Nineteen Mutants of a Nanobody Against an SCP2 Domain

The target is an SCP2 domain-containing protein from an Acidimicrobiaceae bacterium.

Target sequence: MAAPEPLSDDWIAALDEAVRVLRLDGPDPSLRLEYRVADGPTWHVAIDGDGARVHPGPADGADVSFSTDRATALAFAAGDLDPLDAVITGDLSIGGDPRRLVEHQGLLDDLSGLFAGLFAGSRGTDPG

Starting nanobody: EVQLVESGGGLVQAGGSLRLSCVASGITLSSTYNAWYRQPPGNERDWVATIGRRTTDYADSVKGRFTVSRDNAKNTLYLQMNSLEPEDTATYYCWDLRRDIWGQGTLVTVSS

The predicted pose of the binder on its target:
Amino acid sequence: MAAPEPLSDDWIAALDEAVRVLRLDGPDPSLRLEYRVADGPTWHVAIDGDGARVHPGPADGADVSFSTDRATALAFAAGDLDPLDAVITGDLSIGGDPRRLVEHQGLLDDLSGLFAGLFAGSRGTDPG
Amino acid sequence: EVQLVESGGGLVQAGGSLRLSCVASGITLSSTYNAWYRQPPGNERDWVATIGRRTTDYADSVKGRFTVSRDNAKNTLYLQMNSLEPEDTATYYCWDLRRDIWGQGTLVTVSS
């Protein structure tokens, strides 16, 4: 099986399978993250007490949204781009309260690792 | 040492305006991402506005009334607050993303 094309519908479905290992530690594990790629897909990550899921389309009531272009999204998916640096440079735009990124930085790092794992599967090197 | 120092708070009548300043030292604001937050008496700290290199964003409650800006030559972040309402009463804080640091806050009281 070939790995799904990055940013495709099949790639989003593979993310849903991949995120099921994630656990959000803390007294209120609820978090919704929306990802929006110009001329590309929108999807969201929903985390609650039952675990993490990825759904196509915009979130109903996202805590934080990320907007970017396709080149930046591919670099992010490949693990080649640090999200906080991208926000600072303006390559990645945030909607919502930016403190939520700092509060959940460990989760964002874990998500980036899972995204990179799917990308590396298509190119041979496992990112870990 | 890195510091953010807010100023410009005070007592103002409803409908009035204030301009808050946040002077940074030890960091260069043009190379970072900043925000204003506010803490109403007895409540949690709420996000107000954000300014990055290319973008600004605002909480719905202040959109159209508040404007965030930055003067890189003075290394200073501003919040222009117009059409103030009593619900805007709070201690206002500036914040820097890269260093995750806060200023000491400046109190704004809006009376009816």
């Amino acid at each position: 099986m070939a790995a799904p094309e990055p940013l495709s519908d099949d790639w989003i479905a593979a993310l849903d399978e991949a995120v099921r290992v994630l656990r959000l530690d803390g007294p209120d594990p609820s978090l919704r993250l929306e990802y929006r790629v110009a001329d590309g897909p929108t999807w969201h990550v929903a985390i609650d007490g039952d675990g993490a899921r990825v759904h196509p389309g915009p979130a109903d009531g996202a805590d934080v949204s990320f907007s970017t272009d396709r080149a930046t999204a591919l670099a992010f998916a490949a693990g080649d781009l640090d999200p906080l640096d991208a926000v600072i440079t303006g390559d990645l735009s945030i909607g919502g309260d930016p403190r939520r990124l700092v509060e959940h930085q460990g989760l964002l790092d874990d998500l980036s690792g899972l995204f990179a794992g799917l990308f590396a599967g298509s190119r041979g090197t496992d990112p870990g | 040492e890195v510091q953010l120092v807010e100023s410009g708070g005070g007592l103002v009548q409803a409908g009035g305006s204030l301009r808050l300043s946040c002077v940074a030292s030890g960091i260069t604001l043009s190379s970072t991402y900043n925000a204003w937050y506010r803490q109403p008496p007895g409540n949690e700290r709420d996000w107000v506005a954000t300014i990055g290199r290319r973008t600004t964003d605002y909480a719905d409650s202040v959109k159209g009334r508040f404007t965030v800006s930055r003067d890189n030559a003075k290394n200073t972040l501003y919040l222009q607050m117009n059409s103030l309402e009593p619900e805007d009463t709070a201690t206002y804080y500036c914040w820097d993303l890269r260093r995750d640091i806060w200023g000491q806050g400046t109190l704004v009281t809006v009376s009816s």

Residues are numbered sequentially along each chain. Structures and outcomes alike are computed: a structure prediction model's confidence in each interface stands in for the effect of each sequence change, and nothing here has been measured.

The first mutant is Y33R, in CDR1 of the binder. With this mutation, the binder may well bind the target less avidly. In the baseline, Y33 lies against the target's V87, I88 and P98. R33 keeps V87 and I88 and adds a hydrogen bond to the backbone of V87, but loses P98. A likely reason is that a charged side chain is poorly suited to such a greasy surface. The baseline keeps Y33.

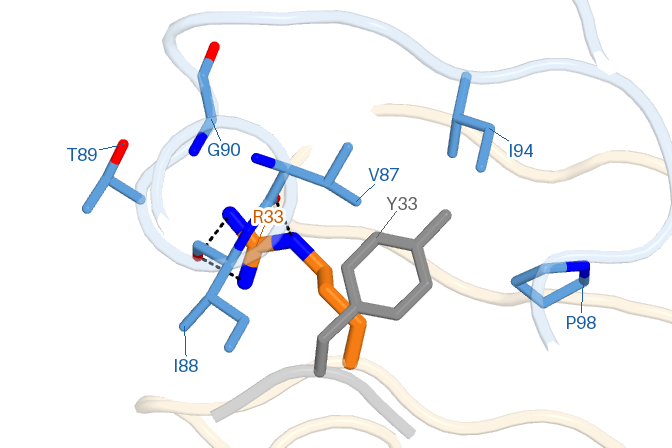
Close-up of Y33R near the target's V87, I88 and P98, with the old side chain in gray, the new one in orange and the target's residues in blue. Throughout, dashed lines are the polar contacts of just the one model drawn; a bond that most other predictions lack is treated as absent in the text.

Next comes W95D, in CDR3. The mutation is predicted to have no real effect on binding. W95 rests its broad aromatic ring on the target's P98, R99 and V102. D95 gives up that contact surface and forms a salt bridge with R99 instead. Opposite charges attract, so this new pairing may make up for the lost packing. There is no gain to carry forward, and W95 stays.

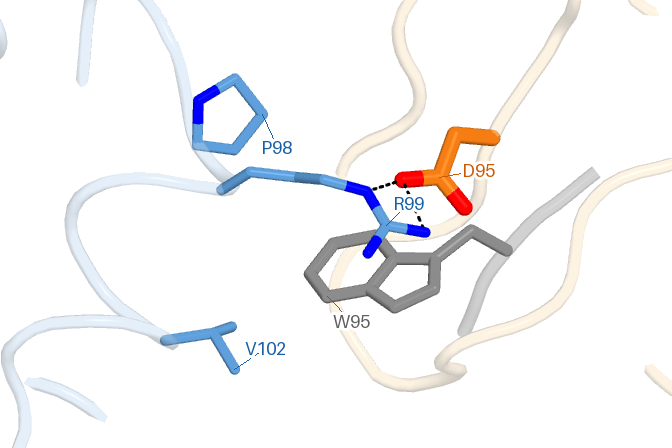
Close-up of W95D beside the target's P98, R99 and V102.

The D57E mutant changes a CDR2 residue at the edge of the interface. Set against the baseline, its predicted binding is indistinguishable. D57 makes only slight contact with the target's I94, G95 and G96, and E57 does much the same with I94 and G95. The two side chains carry the same charge and differ by a little length, which probably explains why so little changes. D57 is retained.

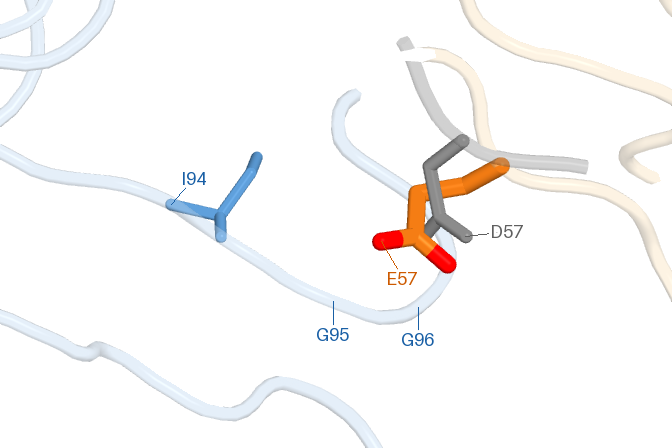
Close-up of D57E near the target's I94, G95 and G96.

W95E returns to the CDR3 tryptophan, this time with the longer of the two acidic residues. With this mutation, the binder is expected to bind the target far less avidly. The packing of W95 on P98, R99 and V102 has no dependable replacement, because the model can't place the mutant on the target with any confidence. E95 carries the same charge as D95, which did no harm, so charge alone can't be the reason, and the contacts don't explain the difference. W95 stays again.

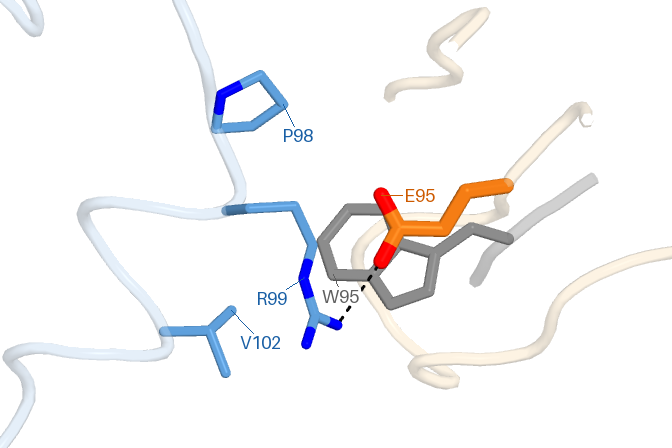
Close-up of W95E beside the target's P98, R99 and V102.

D100S alters another CDR3 residue. By prediction, the mutation has no effect on binding. D100 forms a salt bridge with the target's R99, while the small, uncharged S100 only grazes V102. Losing a salt bridge at no visible cost suggests that this one adds little to the predicted interface. The baseline keeps D100.

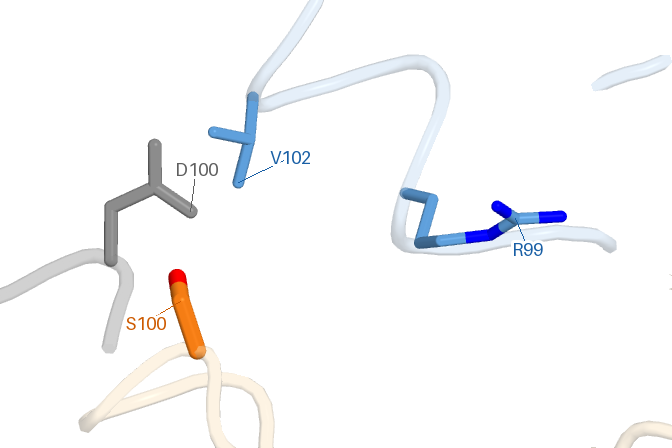
Close-up of D100S near the target's R99 and V102.

The next mutant combines two CDR2 mutations, T50V and D57Y. Compared with the baseline, its predicted binding is markedly inferior. Beforehand, T50 lightly touches the target's P98, and D57 lightly touches I94, G95 and G96. Afterwards the model offers no trustworthy placement, so there are no new contacts to interpret. The swap of a small acidic residue for a bulky aromatic one is the more drastic change, but the pair was made together and the blame can't be divided. Neither mutation is kept.

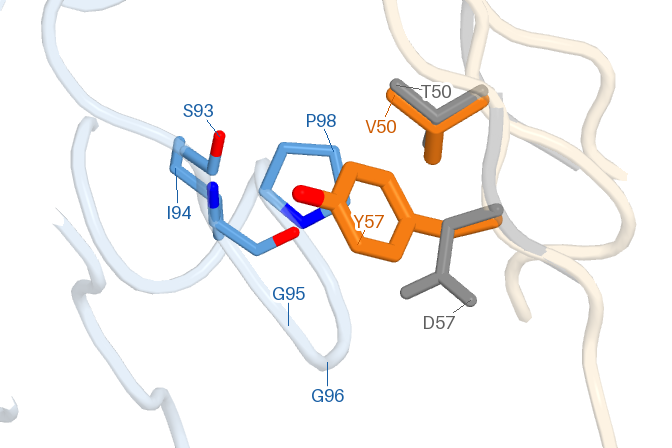
Close-up of T50V and D57Y near the target's I94, G95, G96 and P98, with the mutant laid onto the earlier design's pose.

L97F enlarges a CDR3 side chain. With this mutation, the binder may well bind the target more avidly. L97 reaches only L84 on the target, whereas F97 packs against L84, P98, L101 and V102, all hydrophobic residues on the target's helices. The larger aromatic side chain probably covers more of this greasy surface. Around it, W47 and R53 gain hydrogen bonds to the backbones of G96 and I88, although W47 loses its packing on P98. L97F is carried forward, so the baseline now has F97.

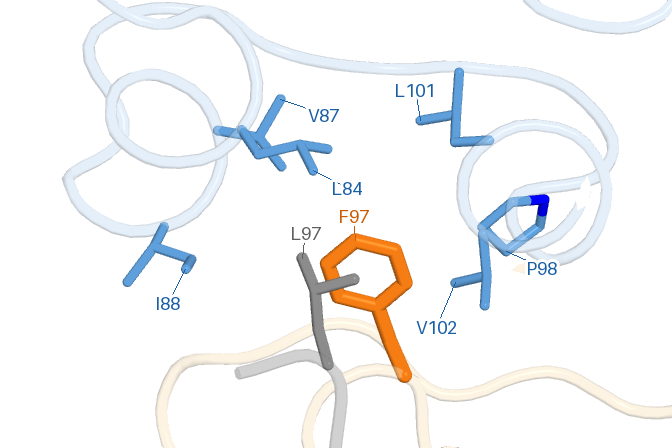
Close-up of L97F among the target's L84, P98, L101 and V102.

F97D puts an acidic residue at that same position. The mutation is predicted to weaken binding severely. F97 sits among L84, P98, L101 and V102, and with D97 in its place the model no longer finds a pose it trusts. A small charged side chain has little to offer a hydrophobic patch, which is the likely reason. F97 stays.

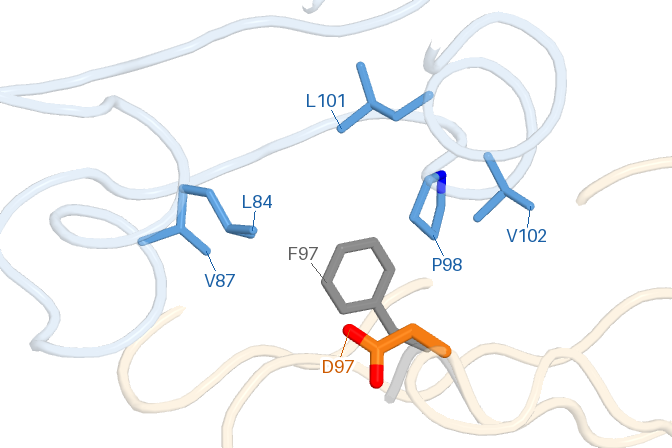
Close-up of F97D among the target's L84, P98, L101 and V102.

T50I changes a CDR2 residue near the middle of the interface. Set against the baseline, the mutant's predicted binding is inferior. T50 now hydrogen-bonds to the backbone of the target's G96 and packs on P98. I50 keeps P98 and picks up I94, but it can't make a side-chain hydrogen bond, and W47 loses its own bond to G96 as well. The extra hydrophobic contact apparently doesn't compensate. T50 is retained.

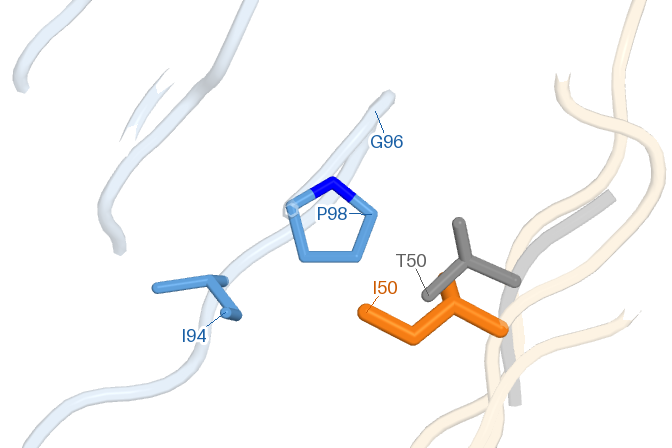
Close-up of T50I near the target's I94, G96 and P98.

Y33L revisits the CDR1 position where arginine was tried. With this mutation, the binder is expected to bind the target more avidly. Y33 packs on the target's V87 and I94 and hydrogen-bonds to the backbone of I94. L33 gives up that bond but packs on V87, I94 and P98. R53 also loses its bond to the backbone of I88. A purely hydrophobic side chain seems to suit this hydrophobic trio better than one with a polar end. Y33L is carried forward, and the baseline now has L33 and F97.

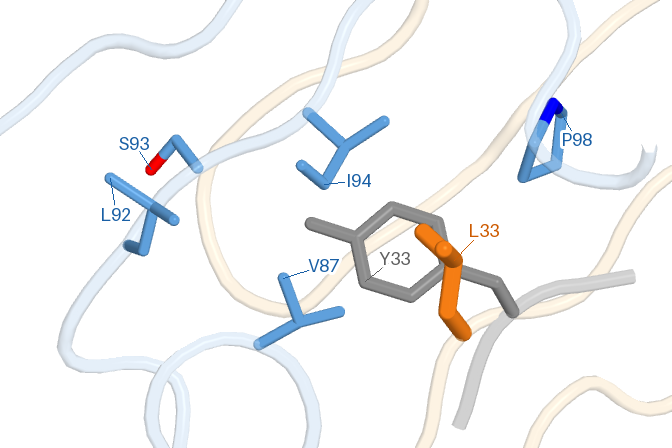
Close-up of Y33L near the target's V87, I94 and P98.

S31I swaps a small polar residue in CDR1 for a larger greasy one. The mutation has no predicted effect on binding. S31 just brushes the target's I88, and so does I31, despite its extra bulk. R53 regains a hydrogen bond to the backbone of I88, without visible benefit. The new side chain probably adds too little contact to matter. S31 stays.

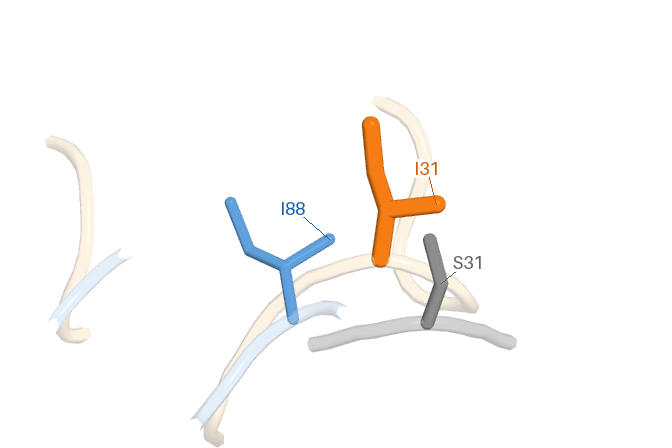
Close-up of S31I near the target's I88.

R54T removes a positive charge from CDR2. Set against the baseline, the mutant is predicted to bind indistinguishably. R54 has only a loose hold on the target's G90 and D91, and T54 has no lasting contact at all. Since the arginine was doing little in this model, its loss plausibly costs little. The baseline keeps R54.

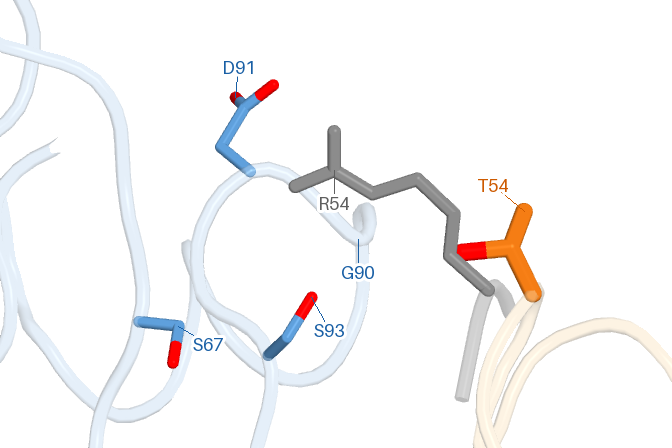
Close-up of R54T near the target's G90 and D91.

L33I exchanges one hydrophobic CDR1 side chain for another of the same size. With this mutation, the binder may well bind the target just as before. L33 and I33 both pack on the target's V87, I94 and P98. The likely lesson is that the site asks for hydrophobic bulk and is not particular about where the side chain branches. L33 remains in the baseline.

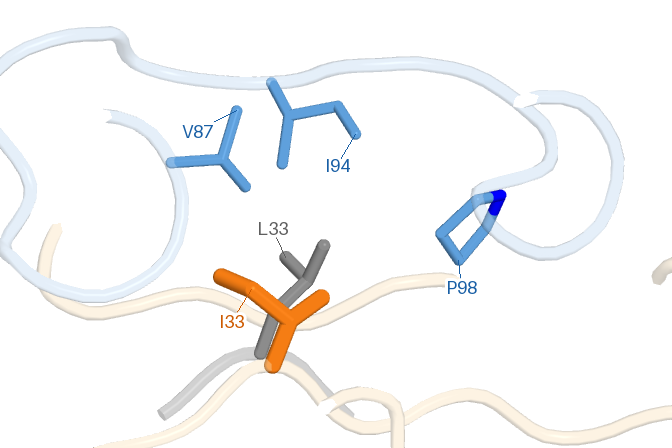
Close-up of L33I near the target's V87, I94 and P98.

The next mutant pairs L33S in CDR1 with D100F in CDR3. Together, the mutations are predicted to weaken binding severely. L33 had packed on V87, I94 and P98, while D100 had only skimmed V102. With both changed, the model can't settle on a reliable pose. A small polar serine is a poor stand-in for leucine on a greasy surface, but the bulky F100 may be just as responsible, and this pair can't separate them. Both changes are dropped.

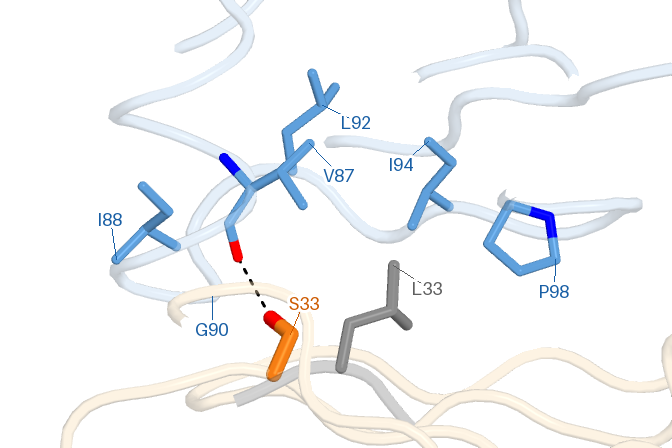
Close-up of L33S near the target's V87, I94 and P98.

L33A trims the same CDR1 side chain without making it polar. Set against the baseline, the mutant's predicted binding is inferior. L33's packing on V87, I94 and P98 shrinks to a light touch on V87 and I94. T55 gains contact with S93, and F97 with P98, but neither seems to make up the difference. Alanine is hydrophobic but probably too small to fill the space. L33 stays.

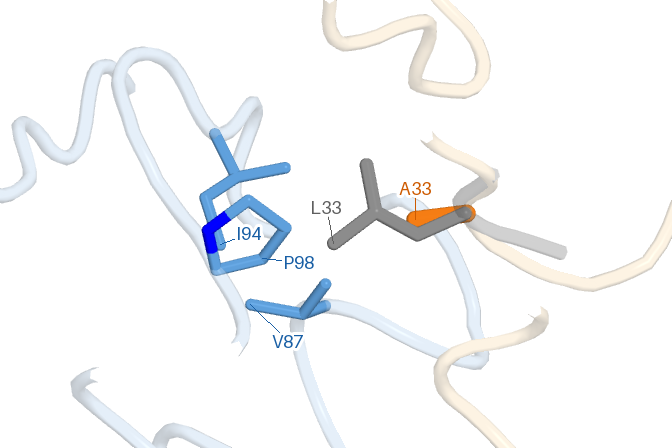
Close-up of L33A near the target's V87, I94 and P98.

W95G strips the CDR3 tryptophan of its side chain altogether. With this mutation, the binder is expected to bind the target less avidly. W95 had covered P98, R99 and V102, and G95 holds on to nothing. F97 picks up contacts with P98 and R99, but W102 lets go of R99 and W47 loses its hydrogen bond to the backbone of G96. Glycine offers neither surface nor charge, which may be why it fares worse than the aspartate tried earlier. W95 is retained.

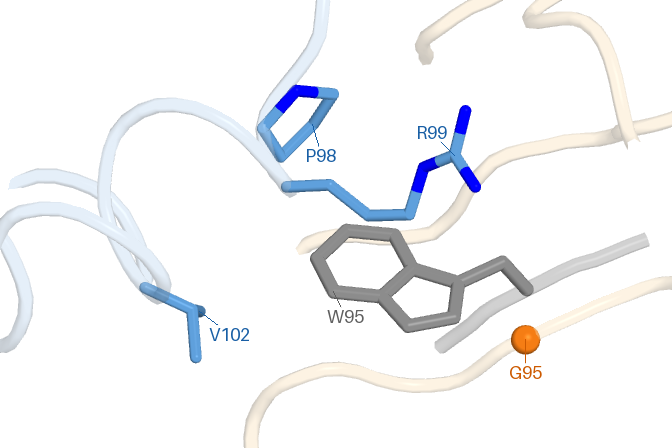
Close-up of W95G beside the target's P98, R99 and V102.

R54T returns, now joined by T56L, also in CDR2. The pair is predicted to improve binding. T54 now packs on the target's G90 and hydrogen-bonds to its backbone, where R54 had only a loose contact. Position 56 has no steady contact with the target before or after. Nearby, W47 packs on P98 and T55 on I94, while W47 and T50 both lose hydrogen bonds to the backbone of G96. R54T alone made no difference, so the gain depends on T56L, either by itself or in combination, and the contacts don't show how. Both mutations are carried forward, giving a baseline with L33, T54, L56 and F97.

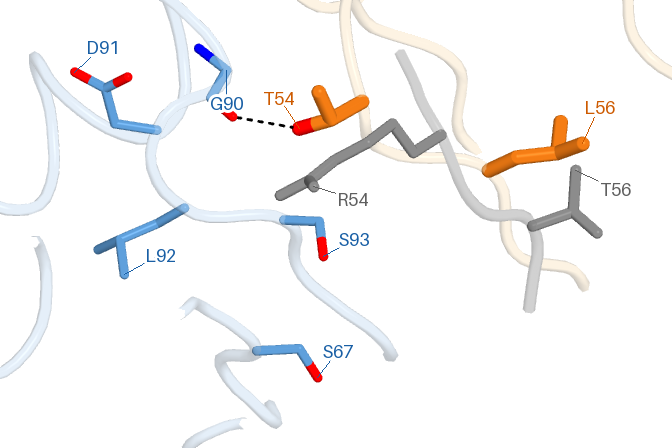
Close-up of R54T and T56L near the target's G90, D91 and S93.

T50S and D57Y are two more CDR2 mutations made together. Set against the baseline, the mutant's predicted binding is far inferior. T50 had packed on P98, and S50 barely reaches it. D57 had packed on G95 and hydrogen-bonded to the backbone of G96, while Y57 packs on I94 and G95 and bonds to the backbone of I94 instead. T54 loses its hold on G90, and T55 its hydrogen bond to the backbone of I94. The bulky tyrosine may be disturbing its neighbors, though serine's share is unknown. Neither mutation is kept.

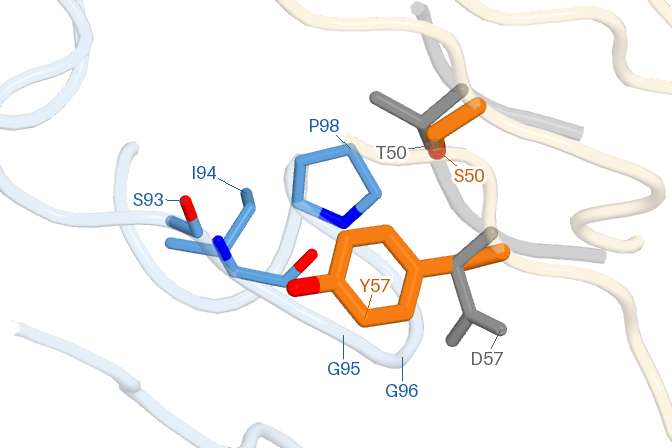
Close-up of T50S and D57Y near the target's I94, G95, G96 and P98.

T32I in CDR1 comes together with R53K in CDR2. With both mutations, the binder may well bind the target just as before. T32 only grazes I88, whereas I32 packs on L84, V87 and I88. K53 keeps R53's contact with T89 and adds G90. Meanwhile F97 gives up V87 and I88, and L33 trades P98 for V87. The new hydrophobic contacts seem largely to replace old ones on the same patch. The baseline stands.

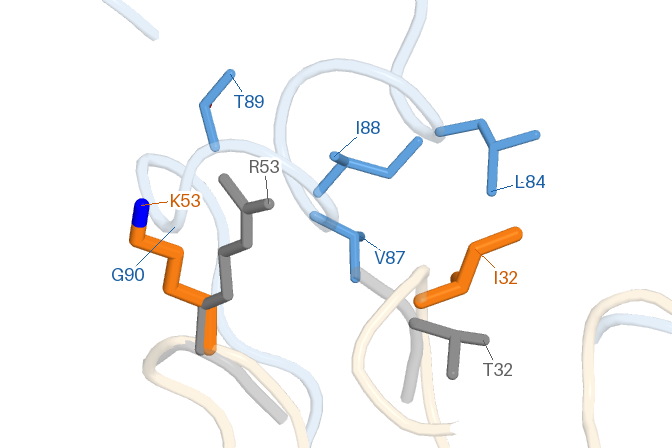
Close-up of T32I and R53K near the target's L84, V87, I88, T89 and G90.

The best design is therefore the starting nanobody with Y33L, R54T, T56L and L97F. It is predicted to bind far better than the start, and its modelled interface is a confident one.

Final design: EVQLVESGGGLVQAGGSLRLSCVASGITLSSTLNAWYRQPPGNERDWVATIGRTTLDYADSVKGRFTVSRDNAKNTLYLQMNSLEPEDTATYYCWDFRRDIWGQGTLVTVSS

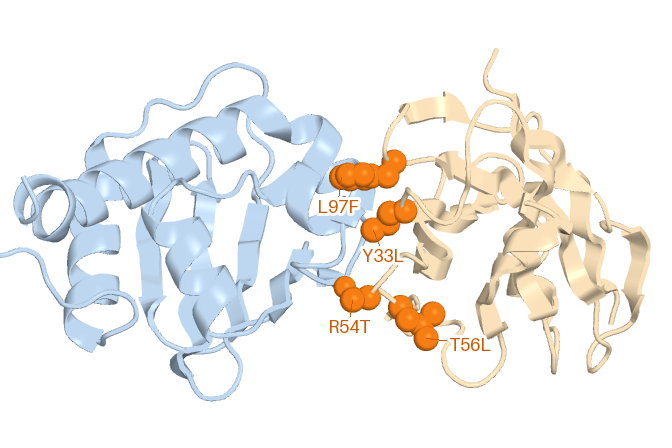
The whole final complex, with the target in pale blue, the binder in pale orange, and the side chains that differ from the start as orange spheres.

What the predictions favor for this target is a hydrophobic core with a modest polar rim. Position 97 matters greatly: a large aromatic side chain suits the surface formed by L84, V87, I88, P98, L101 and V102, leucine does less well, and aspartate appears ruinous. Position 33 calls for a mid-sized hydrophobic residue facing I94 and P98. Leucine and isoleucine look equivalent, tyrosine is weaker, alanine is too small, and arginine fares worse than tyrosine. Serine failed there too, but only alongside D100F.

At position 95, tryptophan's broad contact with P98, R99 and V102 is the safe choice. Glycine and glutamate are predicted to hurt, and although aspartate matched tryptophan in the starting design, it was never tried in the improved one. In CDR2, threonine is worth keeping at position 50, since isoleucine is predicted to weaken binding. Position 57 accepts either acidic residue, and tyrosine is best avoided, with the caution that both of its failures came with a change at position 50. Threonine at 54 and leucine at 56 are favored as a pair, and leucine has not been tested alone.

Elsewhere there is more freedom. Serine can replace D100 without a predicted penalty, and extra grease at positions 31 or 32 brings no clear benefit, the latter tested only together with R53K. The predictions reward filling the hydrophobic patch from positions 33, 95 and 97, and they give little credit for contacts that merely replace others.